# Mutations in a minibinder against an Hsp90 activator homologue

The target is the Activator of Hsp90 ATPase homologue 1/2-like C-terminal domain-containing protein from Streptomycetaceae.

Target sequence: MGVREIYGCFMVREPLVEVSVVIAAPTEAVWHALVDPDTRAMWWSYLDLDARVNGRLSERWSGADGEARLTTGRVETLDPCRLLRFTWADDDWAVSTTVTIELTRARPGTQLRVRETGWSRLPDAASLAAAHRDGWGTHVEDLRRFAEATGGPR

Starting binder sequence: MSIVEILKELLKTFERDKGDNPELWDKQLKLAEEIFEELSKDPEKYPEEIIGVSSLIQKLRRKIEERDKNQ

Backbone model:
């Protein structure tokens, strides 16, 4: 332990998982694509989400070993057209992270921000967070393309 | 099984494997193109589904193109 560590003893900072994009579509259309199950099936086909406070979410997927995996969570906060917050735990996690999706008006369109927090309680947090950052990037880009195609300026 | 149900299953199959099953891509593209043609007969009835299957077709064509460059 070096002198720097002694004088600068501080909390380990958790990895940053944040994805932000401006979507050229009205906020209501972006929100609808997130919360409506039939609409969401067209861009995030295997997420089941009951979009209400205490609603459950689940996602079934195949791991690298070919085994079926189950991600689960629960909606903590739902503020229409503004905020969706839910817990998230991949199959073998002992604790969950928290995902916060926030919409704000942009000029033009809608700014969407996804943040996932709570990594410090997980083993392998840096590796898991990096994988989730990539995953959220993919989902957010799929949402942007879908929402701009269905709800963009006309 | 309705055309929309068939589309949902195709999307699930492709997305569950994260599109990493190259042996299936040609068959998936053929089916996706057939679904697109059928939905396009009544596009006002299926606006979101047409967009969903169009996105899948684009993803499959890109993956097949990249696969075939490595031959």
């Amino acid at each position: 332990m070096g002198v720097r560590e002694i004088y600068g003893c501080f909390m380990v900072r958790e990895p940053l998982v944040e994805v932000s994009v401006v979507i050229a579509a009205p906020t209501e259309a972006v929100w609808h694509a997130l919360v409506d199950p039939d609409t969401r099936a067209m861009w995030w086909s295997y997420l089941d989400l009951d979009a209400r406070v205490n609603g459950r979410l689940s996602e079934r997927w195949s791991g690298a070993d070919g085994e079926a995996r189950l991600t689960t969570g629960r909606v903590e906060t739902l503020d229409p057209c503004r905020l969706l917050r839910f817990t998230w735990a991949d199959d073998d996690w002992a604790v969950s992270t928290t995902v916060t999706i926030e919409l704000t008006r942009a000029r033009p369109g809608t700014q969407l921000r996804v943040r996932e927090t709570g990594w410090s309680r997980l083993p392998d947090a840096a590796s898991l967070a990096a994988a989730h950052r990539d995953g959220w990037g993919t989902h957010v880009e799929d949402l942007r393309r879908f929402a701009e195609a269905t709800g963009g300026p006309r | 099984m309705s055309i929309v149900e068939i589309l949902k299953e195709l999307l699930k199959t492709f997305e569950r494997d994260k599109g990493d099953n190259p042996e299936l891509w040609d068959k998936q593209l053929k089916l996706a193109e057939e679904i697109f043609e059928e939905l396009s007969k009544d596009p006002e009835k299926y606006p979101e589904e047409i967009i969903g299957v169009s996105s899948l077709i684009q993803k499959l064509r890109r993956k097949i193109e990249e696969r075939d460059k490595n031959q």

All structures and binding outcomes here are computed predictions rather than measurements.

## R16H

How does predicted affinity change with R16H? It falls. Arg16, in the binder's helix 1, rests against target Trp61, whereas the histidine variant has no reliable modelled placement. Histidine may lack the necessary reach.

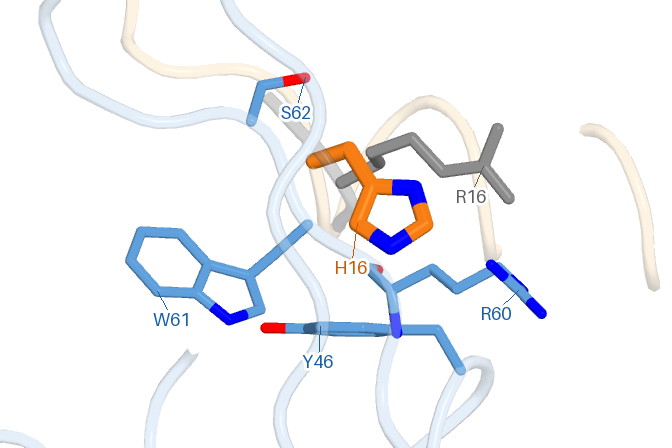
R16H overlaid on the parent's pose, with the old side chain gray, the new one orange, and target Tyr46, Arg60, Trp61 and Ser62 blue. Throughout, dashed lines are the polar contacts of just the one model drawn; some don't hold up in repeat predictions, and the text doesn't count them.

## K8R

Does K8R improve recognition of the target? No, predicted recognition worsens. Binder Lys8, in helix 1, forms a salt bridge with target Asp38 and lies against Ala41 and Met42. Arginine keeps the charge but leaves the docking uncertain, so its broader tip may fit poorly.

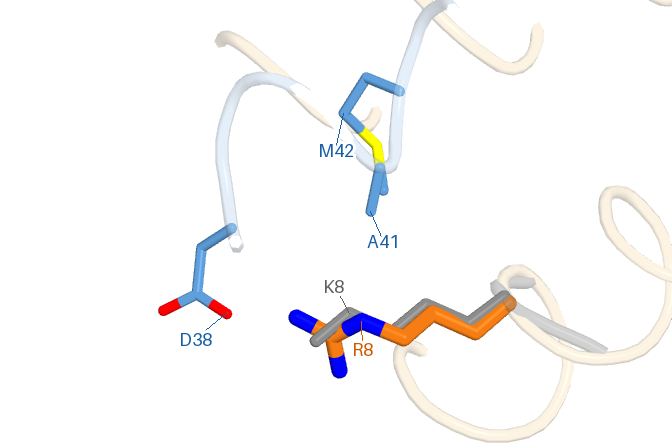
K8R overlaid on the parent's pose, beside target Asp38, Ala41 and Met42.

## E48Q

Would E48Q make the complex more or less stable? Less stable, by prediction. Glu48, in the binder's helix 3, hydrogen-bonds to target Thr39 and touches both it and Phe146. Glutamine has a similar shape without the charge, and no convincing complex emerges.

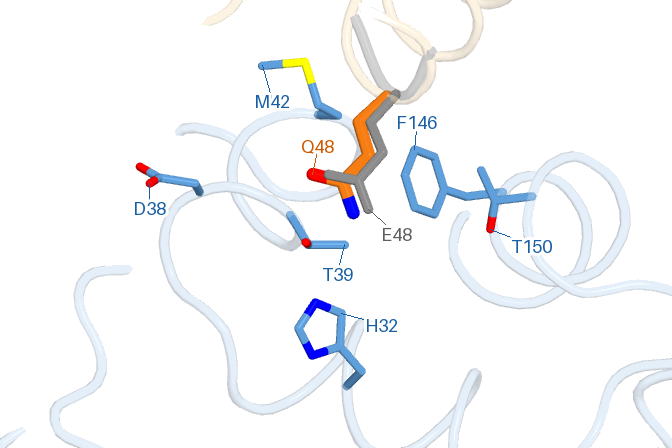
E48Q overlaid on the parent's pose, near target Asp38, Thr39 and Phe146.

## E48S

Does E48S favour or disfavour binding? It is predicted to disfavour binding, and the binder's placement becomes unclear. Serine can hydrogen-bond, but may be too short to replace glutamate against target Thr39.

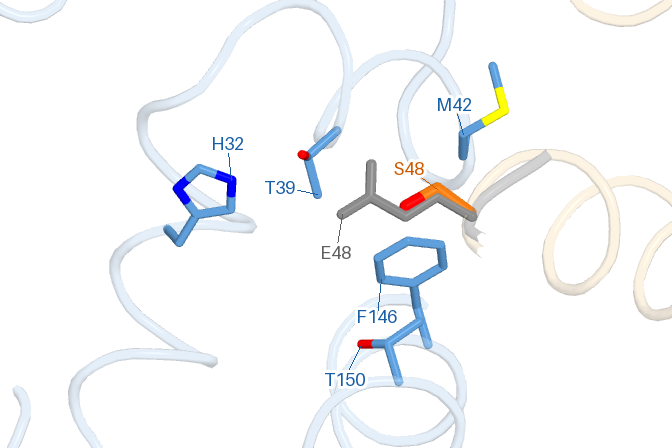
E48S overlaid on the parent's pose, near target Thr39 and Phe146.

## E48N

What happens to predicted affinity with E48N? It falls. No dependable arrangement replaces glutamate's contacts with target Thr39 and Phe146. Neutral polar side chains seem ill suited to this position.

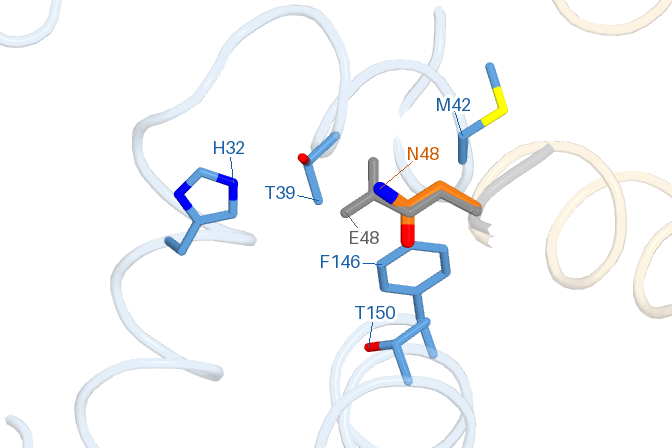
E48N overlaid on the parent's pose, near target Thr39, Met42 and Phe146.

## R16K

Is the target better recognised with R16K? No, modelled recognition worsens. Lysine preserves the positive charge, yet the binder cannot be placed reliably. Arginine's flat guanidinium group or extra length may matter beside target Trp61.

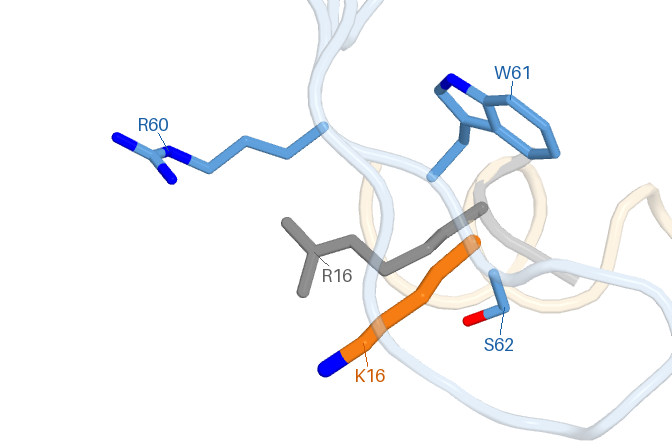
R16K overlaid on the parent's pose, beside target Arg60, Trp61 and Ser62.

## E49L

With E49L, is the complex more or less stable? It is expected to be less stable. Binder Glu49, in helix 3, touches target Met42. Leucine would seem a natural partner for methionine, but this candidate has no settled binding mode, and the contacts do not explain why.

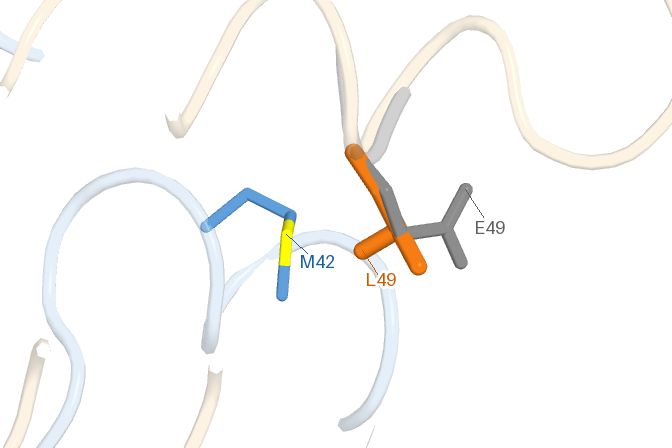
E49L overlaid on the parent's pose, beside target Met42.

## E48D

Does E48D help or hinder binding? Neither: predicted binding is about the same. Aspartate keeps the contact with target Phe146, loses Thr39 and gains a salt bridge to target Arg154. The exchange appears to balance out, and the parent sequence keeps glutamate.

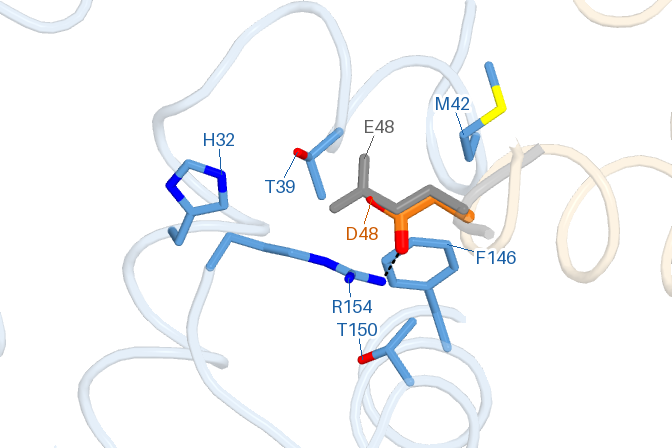
E48D among target Thr39, Phe146 and Arg154.

## L11Q

Which way does predicted affinity move with L11Q? It drops. Binder Leu11, in helix 1, nestles against target Met42 and makes a backbone hydrogen bond to target Ser45. Glutamine leaves the complex poorly defined, plausibly because its amide is a poor match for methionine.

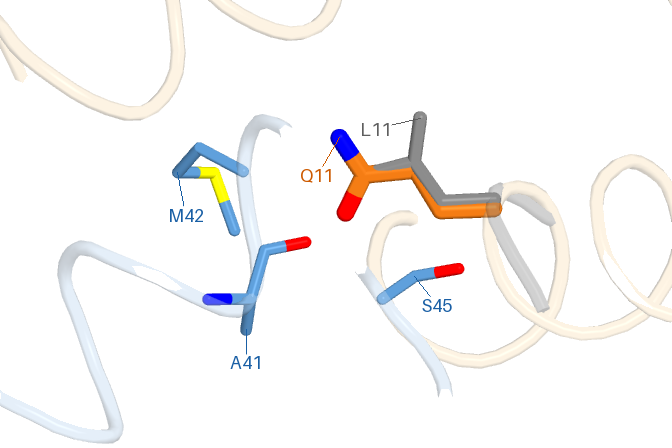
L11Q overlaid on the parent's pose, beside target Ala41, Met42 and Ser45.

## E15D

Does E15D improve recognition? Yes, predicted recognition improves. Binder Glu15, in helix 1, touches target Tyr46 but sits near the similarly negative target Asp142. The shorter aspartate retains Tyr46, no longer approaches Asp142 and hydrogen-bonds to target Ser45. Reduced repulsion and the new bond may both contribute. E15D joins the parent sequence.

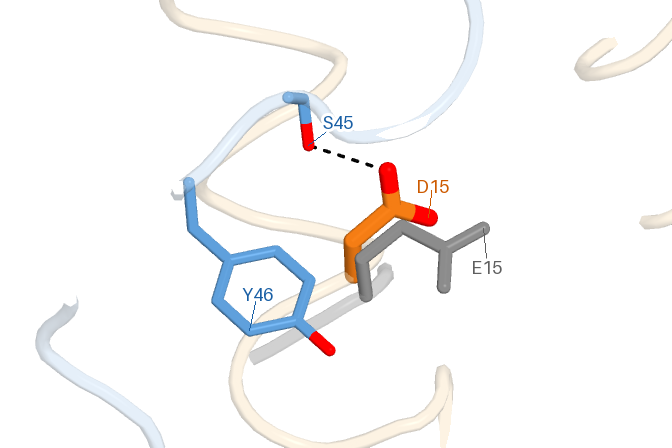
E15D beside target Ser45 and Tyr46.

## K69R

Would K69R leave the complex more or less stable? Less stable, in the model. Neither lysine nor arginine makes a lasting target contact from this site near the end of the binder's helix 3, so the contacts offer no explanation.

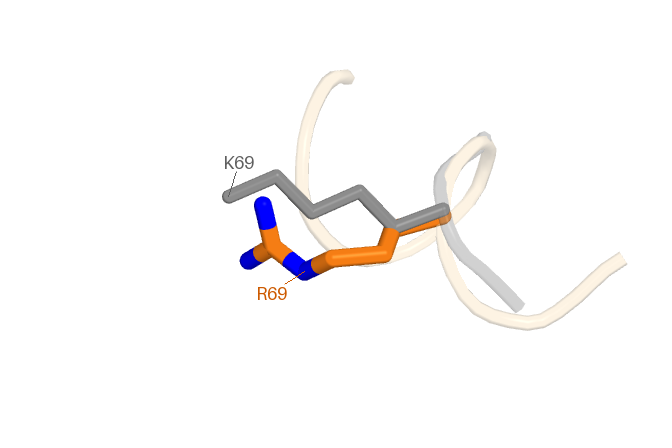
K69R, with the old binder overlaid on the new pose and no target residue close enough to draw.

## R16H in the Asp15 binder

Does R16H favour binding once Asp15 is present? It strongly disfavours predicted binding. In this parent sequence, Arg16 touches target Tyr46, hydrogen-bonds to the backbone of target Arg60 and pairs backbone to backbone with target Ser62. Histidine yields no trustworthy docking, suggesting that it cannot support this network.

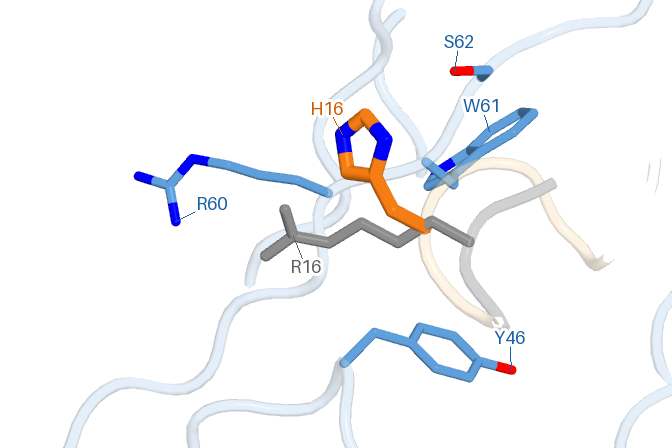
R16H beside target Tyr46, Arg60, Trp61 and Ser62.

## E48Q in the Asp15 binder

What does E48Q do to predicted affinity in this background? Affinity is computed to fall sharply. Binder Glu48 still engages target Thr39 and Phe146, and substituting the neutral amide again leaves the binding mode unresolved.

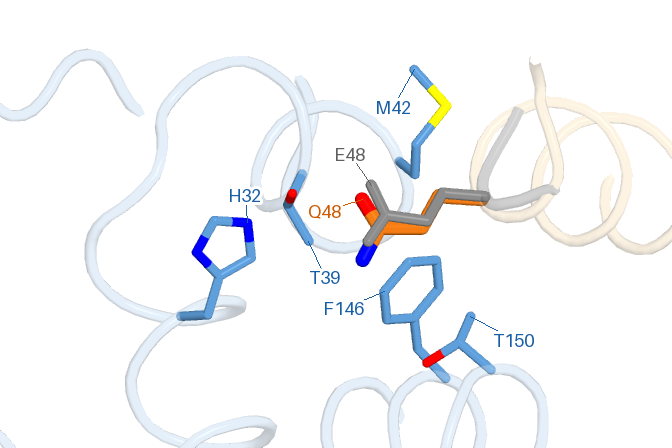
E48Q overlaid on the parent's pose, near target Thr39, Phe146 and Thr150.

## L11K

Does L11K give better recognition? No, predicted recognition becomes far worse, with no credible placement for the binder. Lysine brings a charge to where leucine meets target Met42, and shielding that charge from water is probably costly.

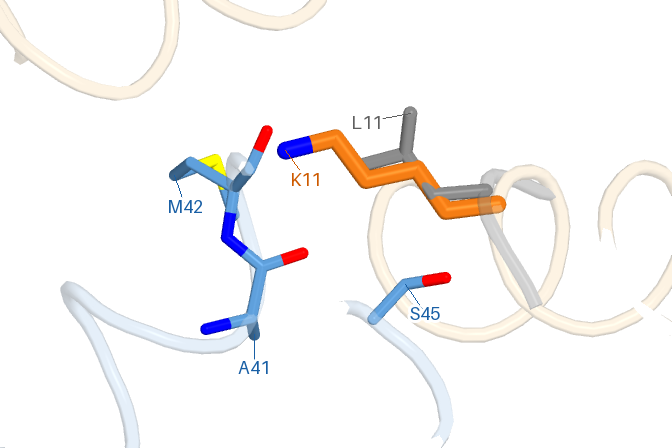
L11K overlaid on the parent's pose, beside target Ala41, Met42 and Ser45.

## E48A

If E48A goes into the binder, is the complex more or less stable? It is predicted to be far more stable. Alanine gives up glutamate's hydrogen bond and packing with target Thr39, keeping only Phe146.

A methyl group may sit against that ring without the cost of stripping water from a polar group. The acids perhaps offset that cost through Thr39 or Arg154, while serine and the amides do not. Smallness alone seems insufficient, given serine's result, although serine is tested only in the earlier parent sequence. E48A is carried forward with E15D.

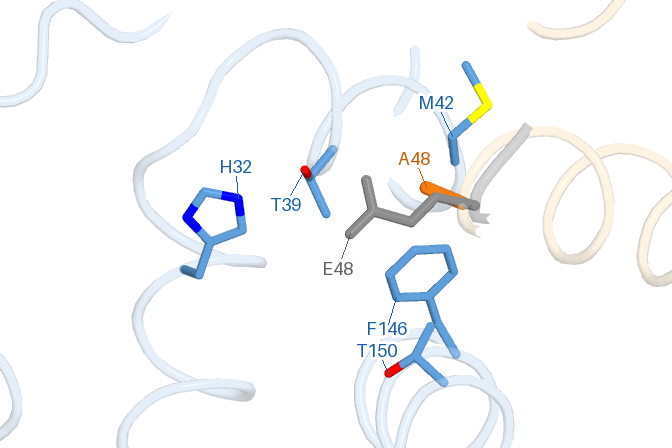
E48A among target Thr39, Met42, Phe146 and Thr150.

## L11T

Is binding favoured or disfavoured by L11T? It is heavily disfavoured in the prediction, and the docking becomes doubtful. Threonine is shorter, polar and branched near the backbone, so it probably covers target Met42 less well than leucine. Together with glutamine and lysine, it suggests a need for hydrophobic packing here.

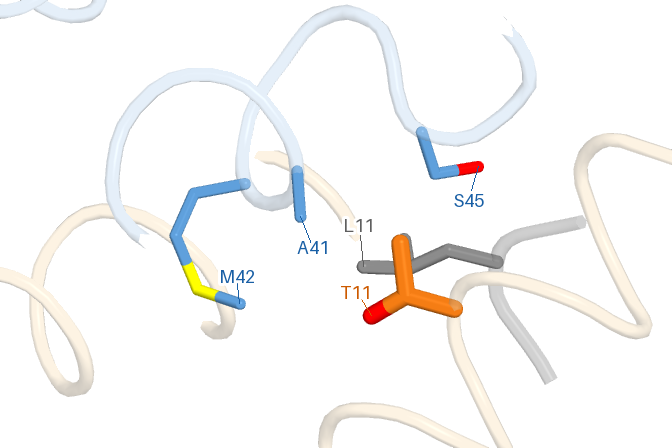
L11T beside target Ala41, Met42 and Ser45.

## I51F

How does predicted affinity respond to I51F? It rises. Binder Ile51, in helix 3, lies against target Phe146, Ala149 and Thr150. Phenylalanine retains these and also reaches target Arg145, so its larger ring probably covers this helical surface more fully. Meanwhile, binder Lys12 shifts from target Ser45 to Tyr46. The mutation is kept.

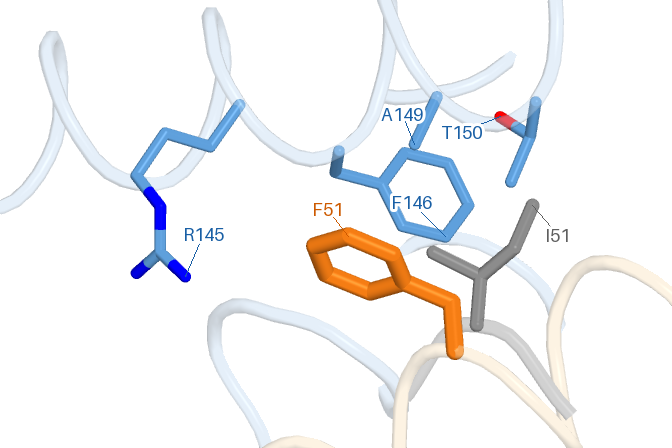
I51F against target Arg145, Phe146, Ala149 and Thr150.

## E15D+E48A+I51F

The best candidate overall combines these mutations and is predicted to bind far better than the starting binder, with a confidently modelled interface.

Final binder sequence: MSIVEILKELLKTFDRDKGDNPELWDKQLKLAEEIFEELSKDPEKYPAEIFGVSSLIQKLRRKIEERDKNQ

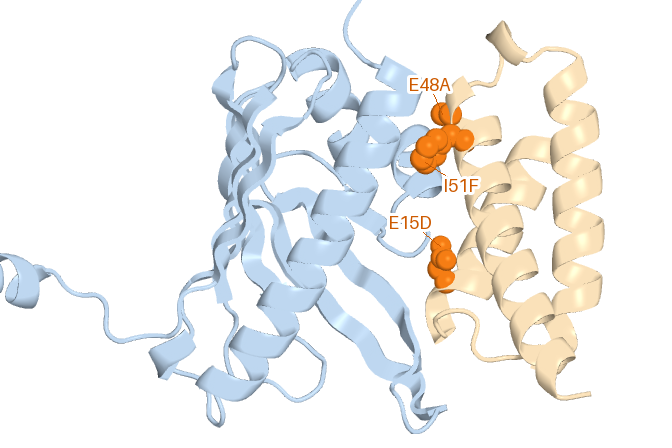
The whole final complex, with the target pale blue, the binder pale orange and the E15D+E48A+I51F side chains as orange spheres.

So what does this target want? On the binder's helix 1, the predictions favour leucines at positions 7 and 11 against target Met42, and Lys8 paired with target Asp38. They prefer a short acid at position 15, beside target Ser45 and Tyr46, and arginine at position 16, along the target strand bearing Arg60 and Ser62.

On helix 3, they favour small, nonpolar Ala48 against target Phe146, Glu49 beside target Met42, and aromatic Phe51 across the target surface from Arg145 to Thr150.

The predictions argue against polar or charged side chains at binder position 11, neutral polar ones at 48, leucine at 49 and histidine at 16. Even swaps between lysine and arginine, at positions 8, 16 and 69, are computed to weaken binding.